The target is GL16382, a protein from the obscura group of fruit flies; the sequence used here may be just one of its domains.

Target sequence: MEVNAFEVLASVPDDPDTGRFLGQSRYLKLEIPPNAEGCRRFLHGVAIKETLTGDVVMEDCVEMTTSTVLRYCGIVKVSRACILKFIYPKDFFVSKYNTTEHEK

The binder is a nanobody (VHH) of 122 residues, starting from this sequence: QVQLQESGGGLVQAGGSLRLSCAASGTISRIYFMGWYRQAPGKERELVASIIGGRPPLYADSVKGRFTISRDNAKNTVYLQMNSLKPEDTAVYYCAVLASLRGGSGDSKLYWGQGTQVTVSS

Structure prediction before any mutation:
């Protein structure tokens, strides 16, 4: 059974925002648990909010594997426990993403 | 109904350049993703470059700095400019478009091109 790592939402949830993604590039890739076939899965989109429990809200999110695109998800809330890796595009990647603030 | 028209492949010497084009046509309501995948003999298909919405492009590490993806929204066309080509870039290149249809359920569907061969000789 595929792990249920994220919820597709009709709108941005009202959850309080820690502000982690304000004031900088928010385009990123999240690695989430693999699908039922064991293929690595990723969510590509714009991170817009981190909730107080560490969940990440993304918009314009697309679900992908290494070999294909699965679907357009729109707005998602990703459970912090299911975020295996925060992956920043190298063309956005700057030294401030090497601080421990986004890695903690 | 969505149809993809791919062009621009061929044989080129190492260090050379090619430009791939993929035009999407049909009853398209919205395009969410346009990109290029490639598959070499005996290897799994891999993402080369993509544009999701209006976001900055994403590239595979192996092509970054050499390939440029761009999009002409008026023509629903995506391009891949391939410079400094290497023999390891030899593959069939596939255009991929994730789109929803006018008058449909609103769900996105993935469409693939037929593929175009790129061969880079040493």
């Amino acid at each position: 059974m595929e792990v249920n790592a994220f919820e597709v939402l009709a709108s941005v949830p009202d959850d309080p925002d820690t502000g982690r993604f304000l004031g900088q590039s928010r385009y990123l890739k999240l690695e989430i648990p693999p699908n039922a076939e064991g293929c690595r899965r990723f969510l590509h989109g714009v991170a817009i909010k981190e909730t107080l429990t560490g969940d990440v809200v993304m918009e314009d999110c697309v679900e992908m594997t290494t070999s294909t695109v699965l679907r357009y998800c729109g707005i998602v809330k990703v459970s912090r426990a299911c975020i295996l890796k925060f992956i920043y595009p190298k063309d956005f990647f700057v030294s401030k993403y090497n601080t421990t603030e986004h890695e903690k | 109904q969505v149809q993809l028209q791919e062009s621009g492949g061929g044989l080129v010497q190492a260090g050379g350049s090619l430009r791939l084009s993929c035009a999407a046509s049909g009853t398209i309501s919205r395009i969410y993703f346009m990109g290029w995948y490639r598959q070499a003999p005996g290897k799994e298909r891999e993402l080369v470059a993509s544009i999701i919405g209006g976001r900055p492009p994403l590239y595979a590490d192996s092509v970054k700095g050499r390939f440029t993806i761009s999009r002409d929204n008026a023509k629903n066309t995506v391009y891949l400019q391939m410079n400094s080509l290497k023999p390891e870039d030899t593959a069939v290149y596939y255009c991929a478009v994730l789109a929803s249809l006018r008058g449909g359920s609103g769900d996105s569907k993935l469409y693939w091109g037929q593929g175009t061969q790129v061969t880079v000789s040493s």

The site is mostly β-strand, including target Tyr27, His44 to Val46, Cys61, Val62, Met64 and Thr68 to Tyr72, with Asp60 and Ser67 in adjoining loops. Numbering is sequential along each chain and follows no antibody scheme. All structures and binding outcomes here are computed predictions, with no measured affinities behind them.

At the start, binder Arg30 (CDR1) and Arg55 (CDR2) form salt bridges with target Asp60. Binder Phe33, Tyr37, Leu98 and Leu110 gather around target Val69, while binder Tyr32, Leu98 and Ser108 meet target Tyr72. Each step mutates the best design so far and is compared with it.

Step 1 is S105L, which is predicted to bind more weakly. Binder Ser105 in CDR3 has no steady contact with the target, and the leucine variant cannot be placed on the target with confidence. No lost contact explains the result, and the starting design stays.

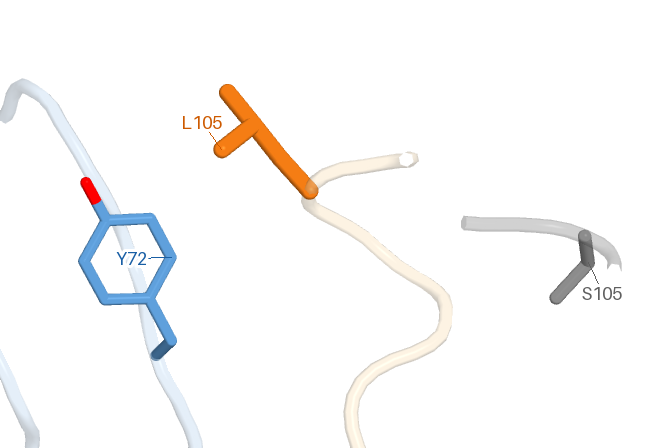
S105L near target Tyr72, with the variant laid onto the earlier pose; in close-ups the old side chain is gray, the new one orange and target residues blue. In every panel, a dashed line is a polar contact in that particular model; only those that persist from model to model count as bonds in the text.

Step 2, L58D, is predicted to bind more tightly. In CDR2, binder Leu58 only grazes target His44; the aspartate lightly touches both His44 and Lys29. Binder Arg55 also gains a hydrogen bond to the backbone of target His44. A carboxylate plausibly suits this partly exposed spot near a lysine better than a hydrophobic side chain does. L58D is carried forward.

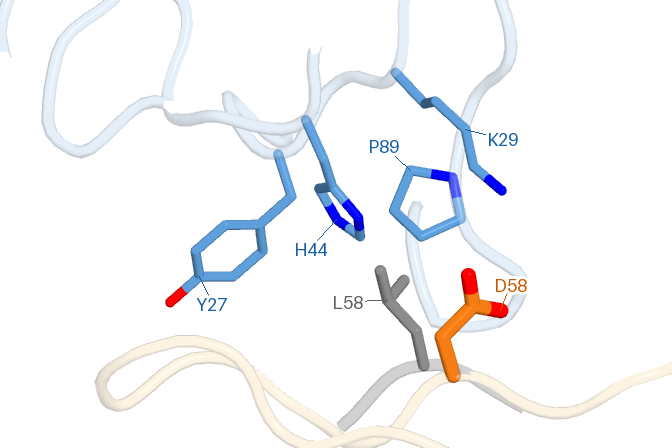
L58D with target Tyr27, Lys29, His44 and Pro89.

Step 3 combines Y32K + I52A, and predicted binding is far weaker. Binder Tyr32 in CDR1 rests against target Tyr72, and binder Ile52 in CDR2 against target His44 and Val62. The variant has no reliable pose. Replacing a ring with a flexible charge and trimming an isoleucine could each cost packing, but their effects cannot be separated. Both are dropped.

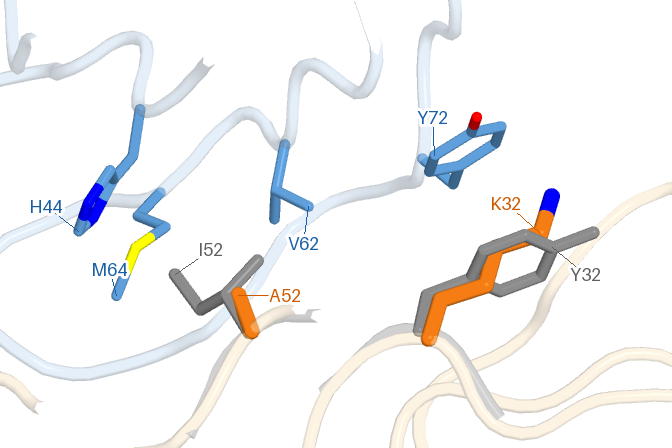
Y32K + I52A laid onto the earlier pose, with target His44, Val62, Met64 and Tyr72.

With Y32L + R55K in step 4, the design is predicted to bind much more weakly. Binder Leu32 still meets target Tyr72. Binder Lys55 keeps the salt bridge and backbone hydrogen bond to target Asp60, but lacks the arginine's bond to the His44 backbone. CDR3 loosens too: Leu98 leaves target Val69 and Arg71, and Ser108 loses its bond to the Tyr72 backbone. Either mutation could be responsible, so similar local contacts are no guarantee that the rest holds. Neither is kept.

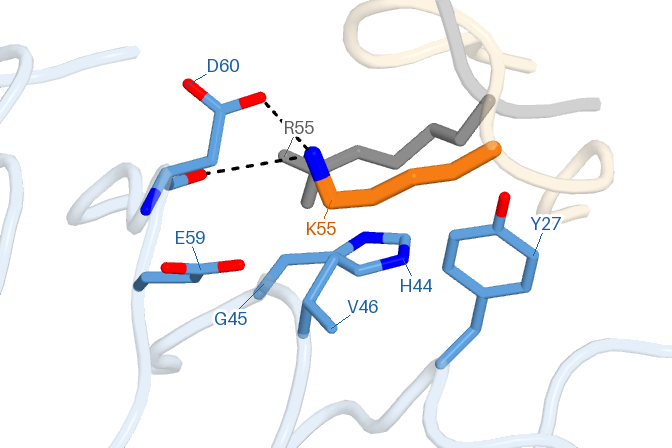
R55K with target Tyr27, His44, Gly45, Val46, Glu59 and Asp60.

Step 5, P56I, leaves predicted binding about the same. Binder Pro56 in CDR2 lies against target Tyr27, and isoleucine extends this to His44, Gly45 and Val46. Meanwhile, neighboring binder Arg55 loses its packing on Tyr27 and Gly45 and its bond to the His44 backbone. The isoleucine seems to take over surface that the arginine already covered, for no net gain. Proline stays.

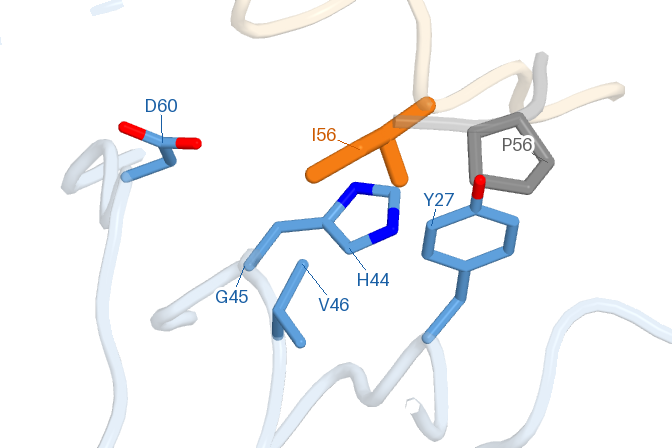
P56I with target Tyr27, His44, Gly45, Val46 and Asp60, the old binder laid onto the new pose.

In step 6, L98W is predicted to bind far more weakly. Binder Leu98 in CDR3 sits against target Val69, Arg71 and Tyr72, and with tryptophan no dependable pose emerges. The likely reason is that a large, rigid indole does not fit the space that leucine fills along this strand. Leucine is retained.

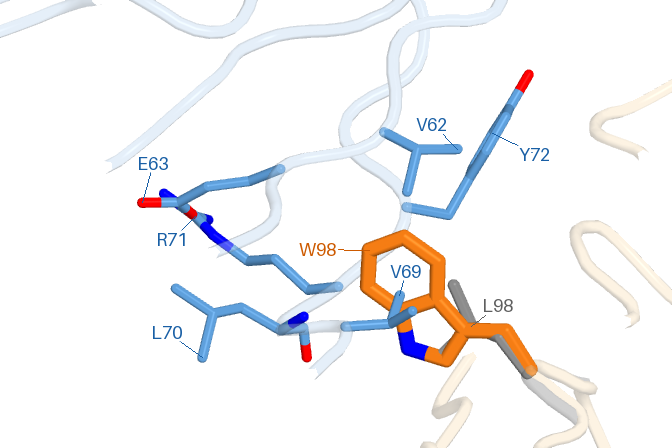
L98W laid onto the earlier pose, with target Val62, Glu63 and Val69 to Tyr72.

Step 7 tries D58N, and the prediction is much weaker binding. Binder Asn58 packs against target His44, which the aspartate only brushed, but the light contact with Lys29 goes, as does the bond from binder Arg55 to the His44 backbone. That bond was also lost in step 5 without a net penalty, so it is unlikely to be the whole explanation. Since asparagine is nearly the same shape as aspartate, the negative charge probably matters, consistent with step 2. Asp58 stays.

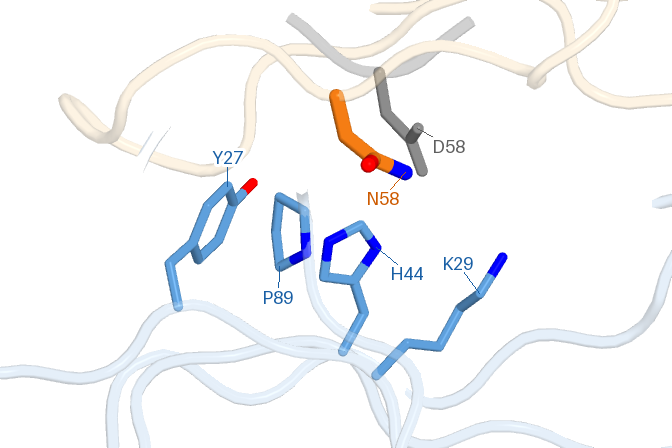
D58N with target Tyr27, Lys29, His44 and Pro89.

F33W, in step 8, is predicted to bind far more weakly. Binder Phe33 in CDR1 spans target Met64 and Val69, whereas tryptophan keeps only Val69. Elsewhere, binder Tyr37 loses Val69, Arg30 loses its salt bridge to target Asp60, and Arg55 loses its bond to the His44 backbone. The larger ring appears to shift the binder rather than fill spare room, and it is discarded.

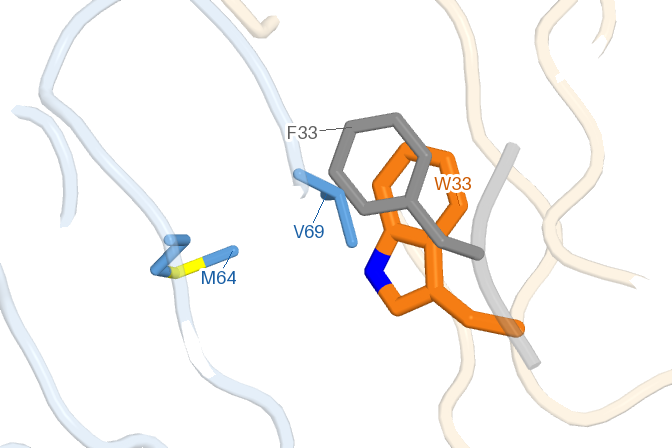
F33W with target Met64 and Val69.

Step 9 pairs G53N + L110T, giving a design predicted to bind more tightly. In CDR2, binder Gly53 has no steady contact, while Asn53 hydrogen-bonds to target Asp60. In CDR3, Thr110 trades the leucine's packing on target Val69 for a hydrogen bond to its backbone, and framework Tyr37 makes the same trade. The salt bridge from binder Arg30 to Asp60 is lost. The new bonds suggest that this strand has backbone groups available for polar partners, although neither mutation can be credited alone. Both join L58D in the best design so far.

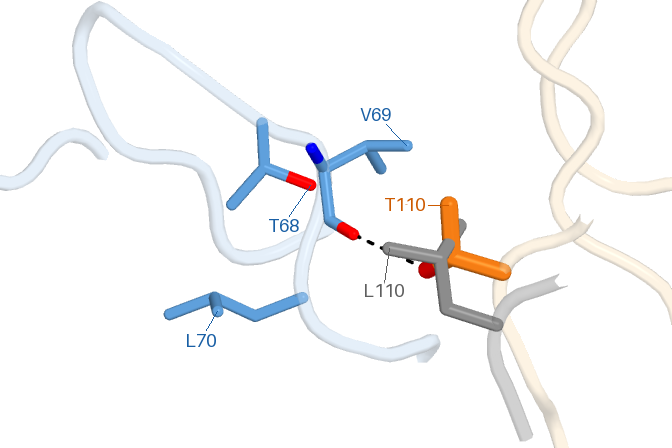
L110T with target Thr68, Val69 and Leu70.

Step 10, T110E, is predicted to bind more weakly. The hydrogen bond from binder Thr110 to the backbone of target Val69 disappears, and glutamate only skims Val69 and Leu70. A long, charged side chain seems a poor substitute for a short hydroxyl held close to the strand. Threonine remains.

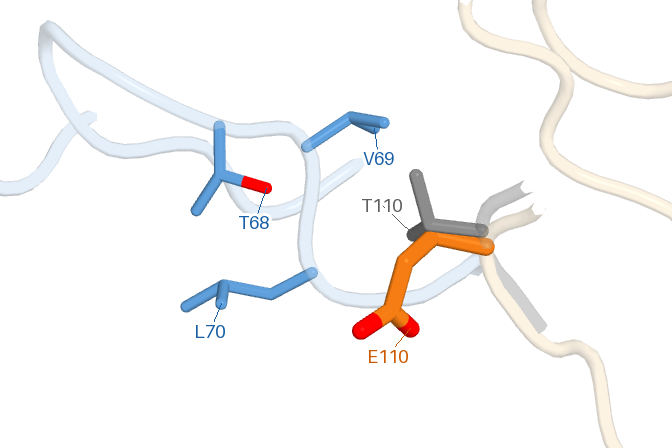
T110E with target Thr68, Val69 and Leu70.

For D58S + L98F in step 11, much weaker binding is predicted. Binder Asp58 by now only brushes target His44, while Leu98 still lies against target Val69, Arg71 and Tyr72. The variant's placement is too uncertain to read contacts from. Removing the charge at 58 echoes step 7 and putting a ring at 98 echoes step 6, so either or both may be at fault. The pair is dropped.

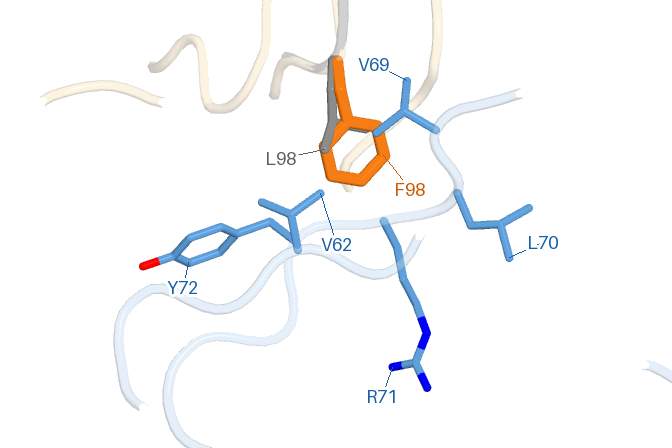
L98F laid onto the earlier pose, with target Val62 and Val69 to Tyr72.

Step 12 makes Y32H, with essentially no change in predicted binding. Binder His32 rests against target Tyr72 as the tyrosine does. A smaller ring apparently serves, which suggests that the tyrosine hydroxyl contributes little. With nothing gained, Tyr32 stays.

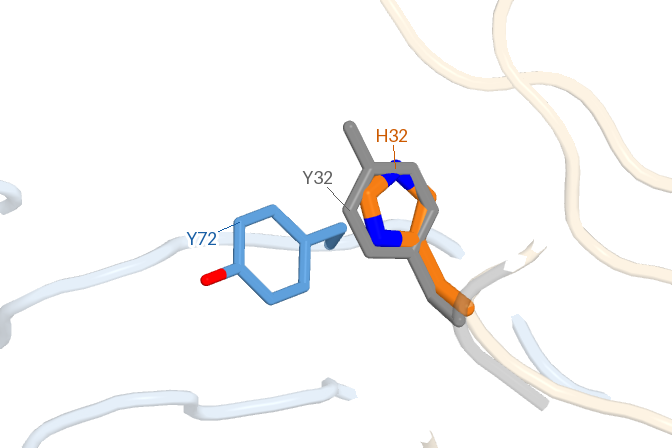
Y32H with target Tyr72.

R102S, in step 13, is predicted to bind about as tightly as the best design so far. Neither arginine nor serine at this CDR3 position makes steady contact with the target. Binder Arg30 regains its salt bridge to target Asp60 without an overall benefit, hinting that this bridge is dispensable. The mutation is not kept.

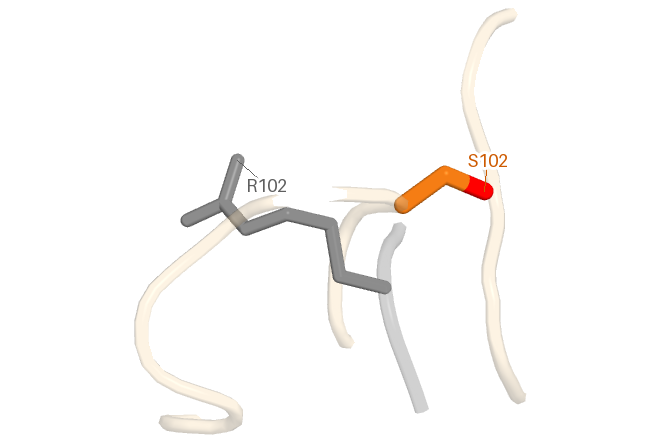
R102S, with no target residue close enough to be drawn.

Step 14 returns to S105L, and predicted binding is roughly unchanged. In the current design, binder Ser105 lies against target Tyr72, while leucine makes no steady contact, so the serine's contact seems to count for little. The same mutation was unfavorable in step 1; the contacts do not explain the difference, but an effect can depend on the surrounding design. Serine stays.

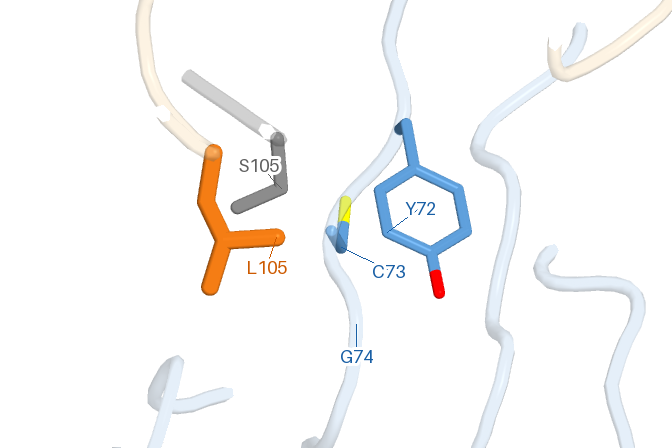
S105L with target Tyr72, Cys73 and Gly74.

Step 15, F33L, is predicted to bind more weakly. Binder Leu33 still touches target Met64 and Val69, and contacts even appear elsewhere: binder Arg30 with target Asp60, Asp58 with His44, and Leu98 with Val62. These gains do not account for the outcome. Taken with step 8, it suggests that leucine underfills this patch and tryptophan overfills it. Phenylalanine is retained.

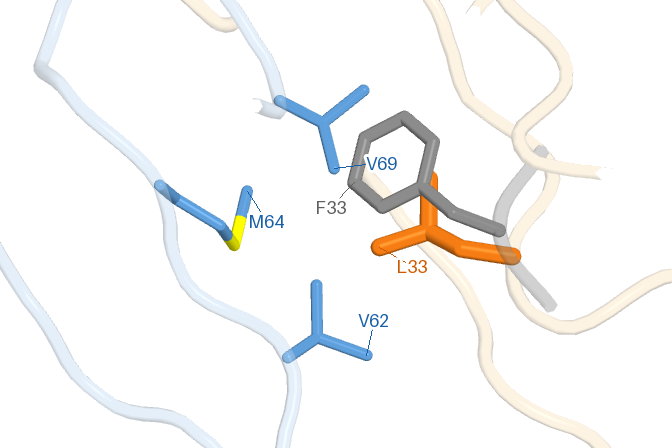
F33L with target Val62, Met64 and Val69.

In step 16, Y32S + S108F is predicted to bind more weakly. Binder Ser32 still touches target Tyr72, though with much less surface to offer than a ring. In CDR3, Phe108 packs on Tyr72 but cannot make the serine's hydrogen bond to its backbone. Either loss could explain the result, and neither mutation is kept.

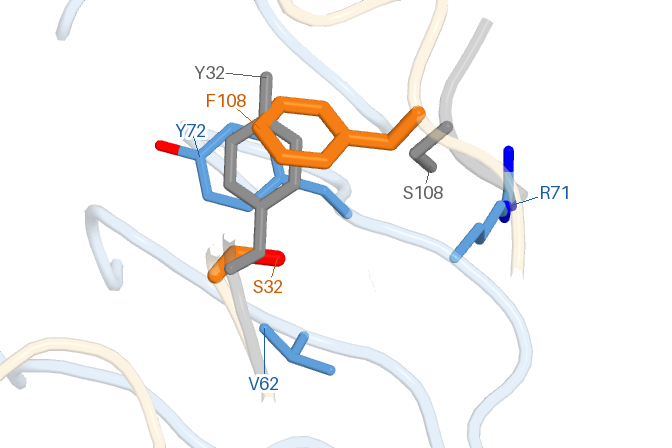
Y32S + S108F with target Val62, Arg71 and Tyr72.

The best design overall comes from step 9 and carries G53N + L58D + L110T. It is predicted to bind much more tightly than the start, with moderate confidence in the modelled interface.

Final sequence: QVQLQESGGGLVQAGGSLRLSCAASGTISRIYFMGWYRQAPGKERELVASIINGRPPDYADSVKGRFTISRDNAKNTVYLQMNSLKPEDTAVYYCAVLASLRGGSGDSKTYWGQGTQVTVSS

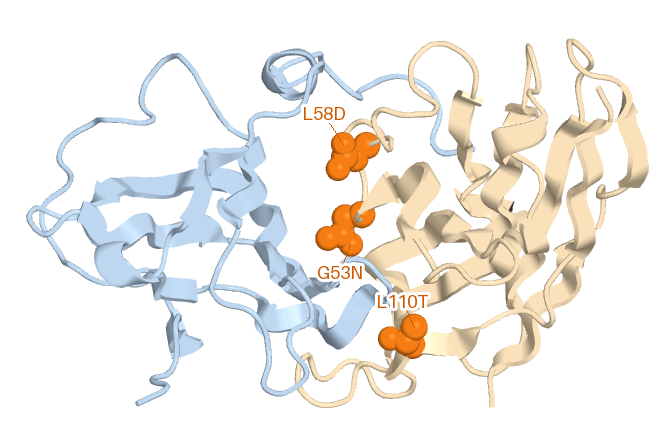
The final complex, with the target pale blue, the binder pale orange and the side chains that differ from the start as orange spheres.

Against this target, the predictions favor closely sized hydrophobic side chains at the center: binder Phe33 on target Met64 and Val69, and binder Leu98 on target Val69, Arg71 and Tyr72. They favor hydroxyls along the target backbone, with binder Thr110 and Tyr37 bonding to Val69 and Ser108 to Tyr72. Tyrosine or histidine at binder position 32 can cover target Tyr72. Framework Arg45 and Trp112 also meet target Ser67 and Thr68, respectively, but were never varied.

In CDR2, the favored arrangement has binder Arg55 and Asn53 engaging target Asp60, Ile52 against target His44 and Val62, and a negatively charged Asp58 near target His44 and Lys29. Positions 52, 53, 55 and 108 changed only in pairs, so their individual value is less certain. The predictions argue against tryptophan at 33 or 98, leucine at 33, loss of the charge at 58 and glutamate at 110, and they show no benefit from the changes tried at 56, 102 or 105.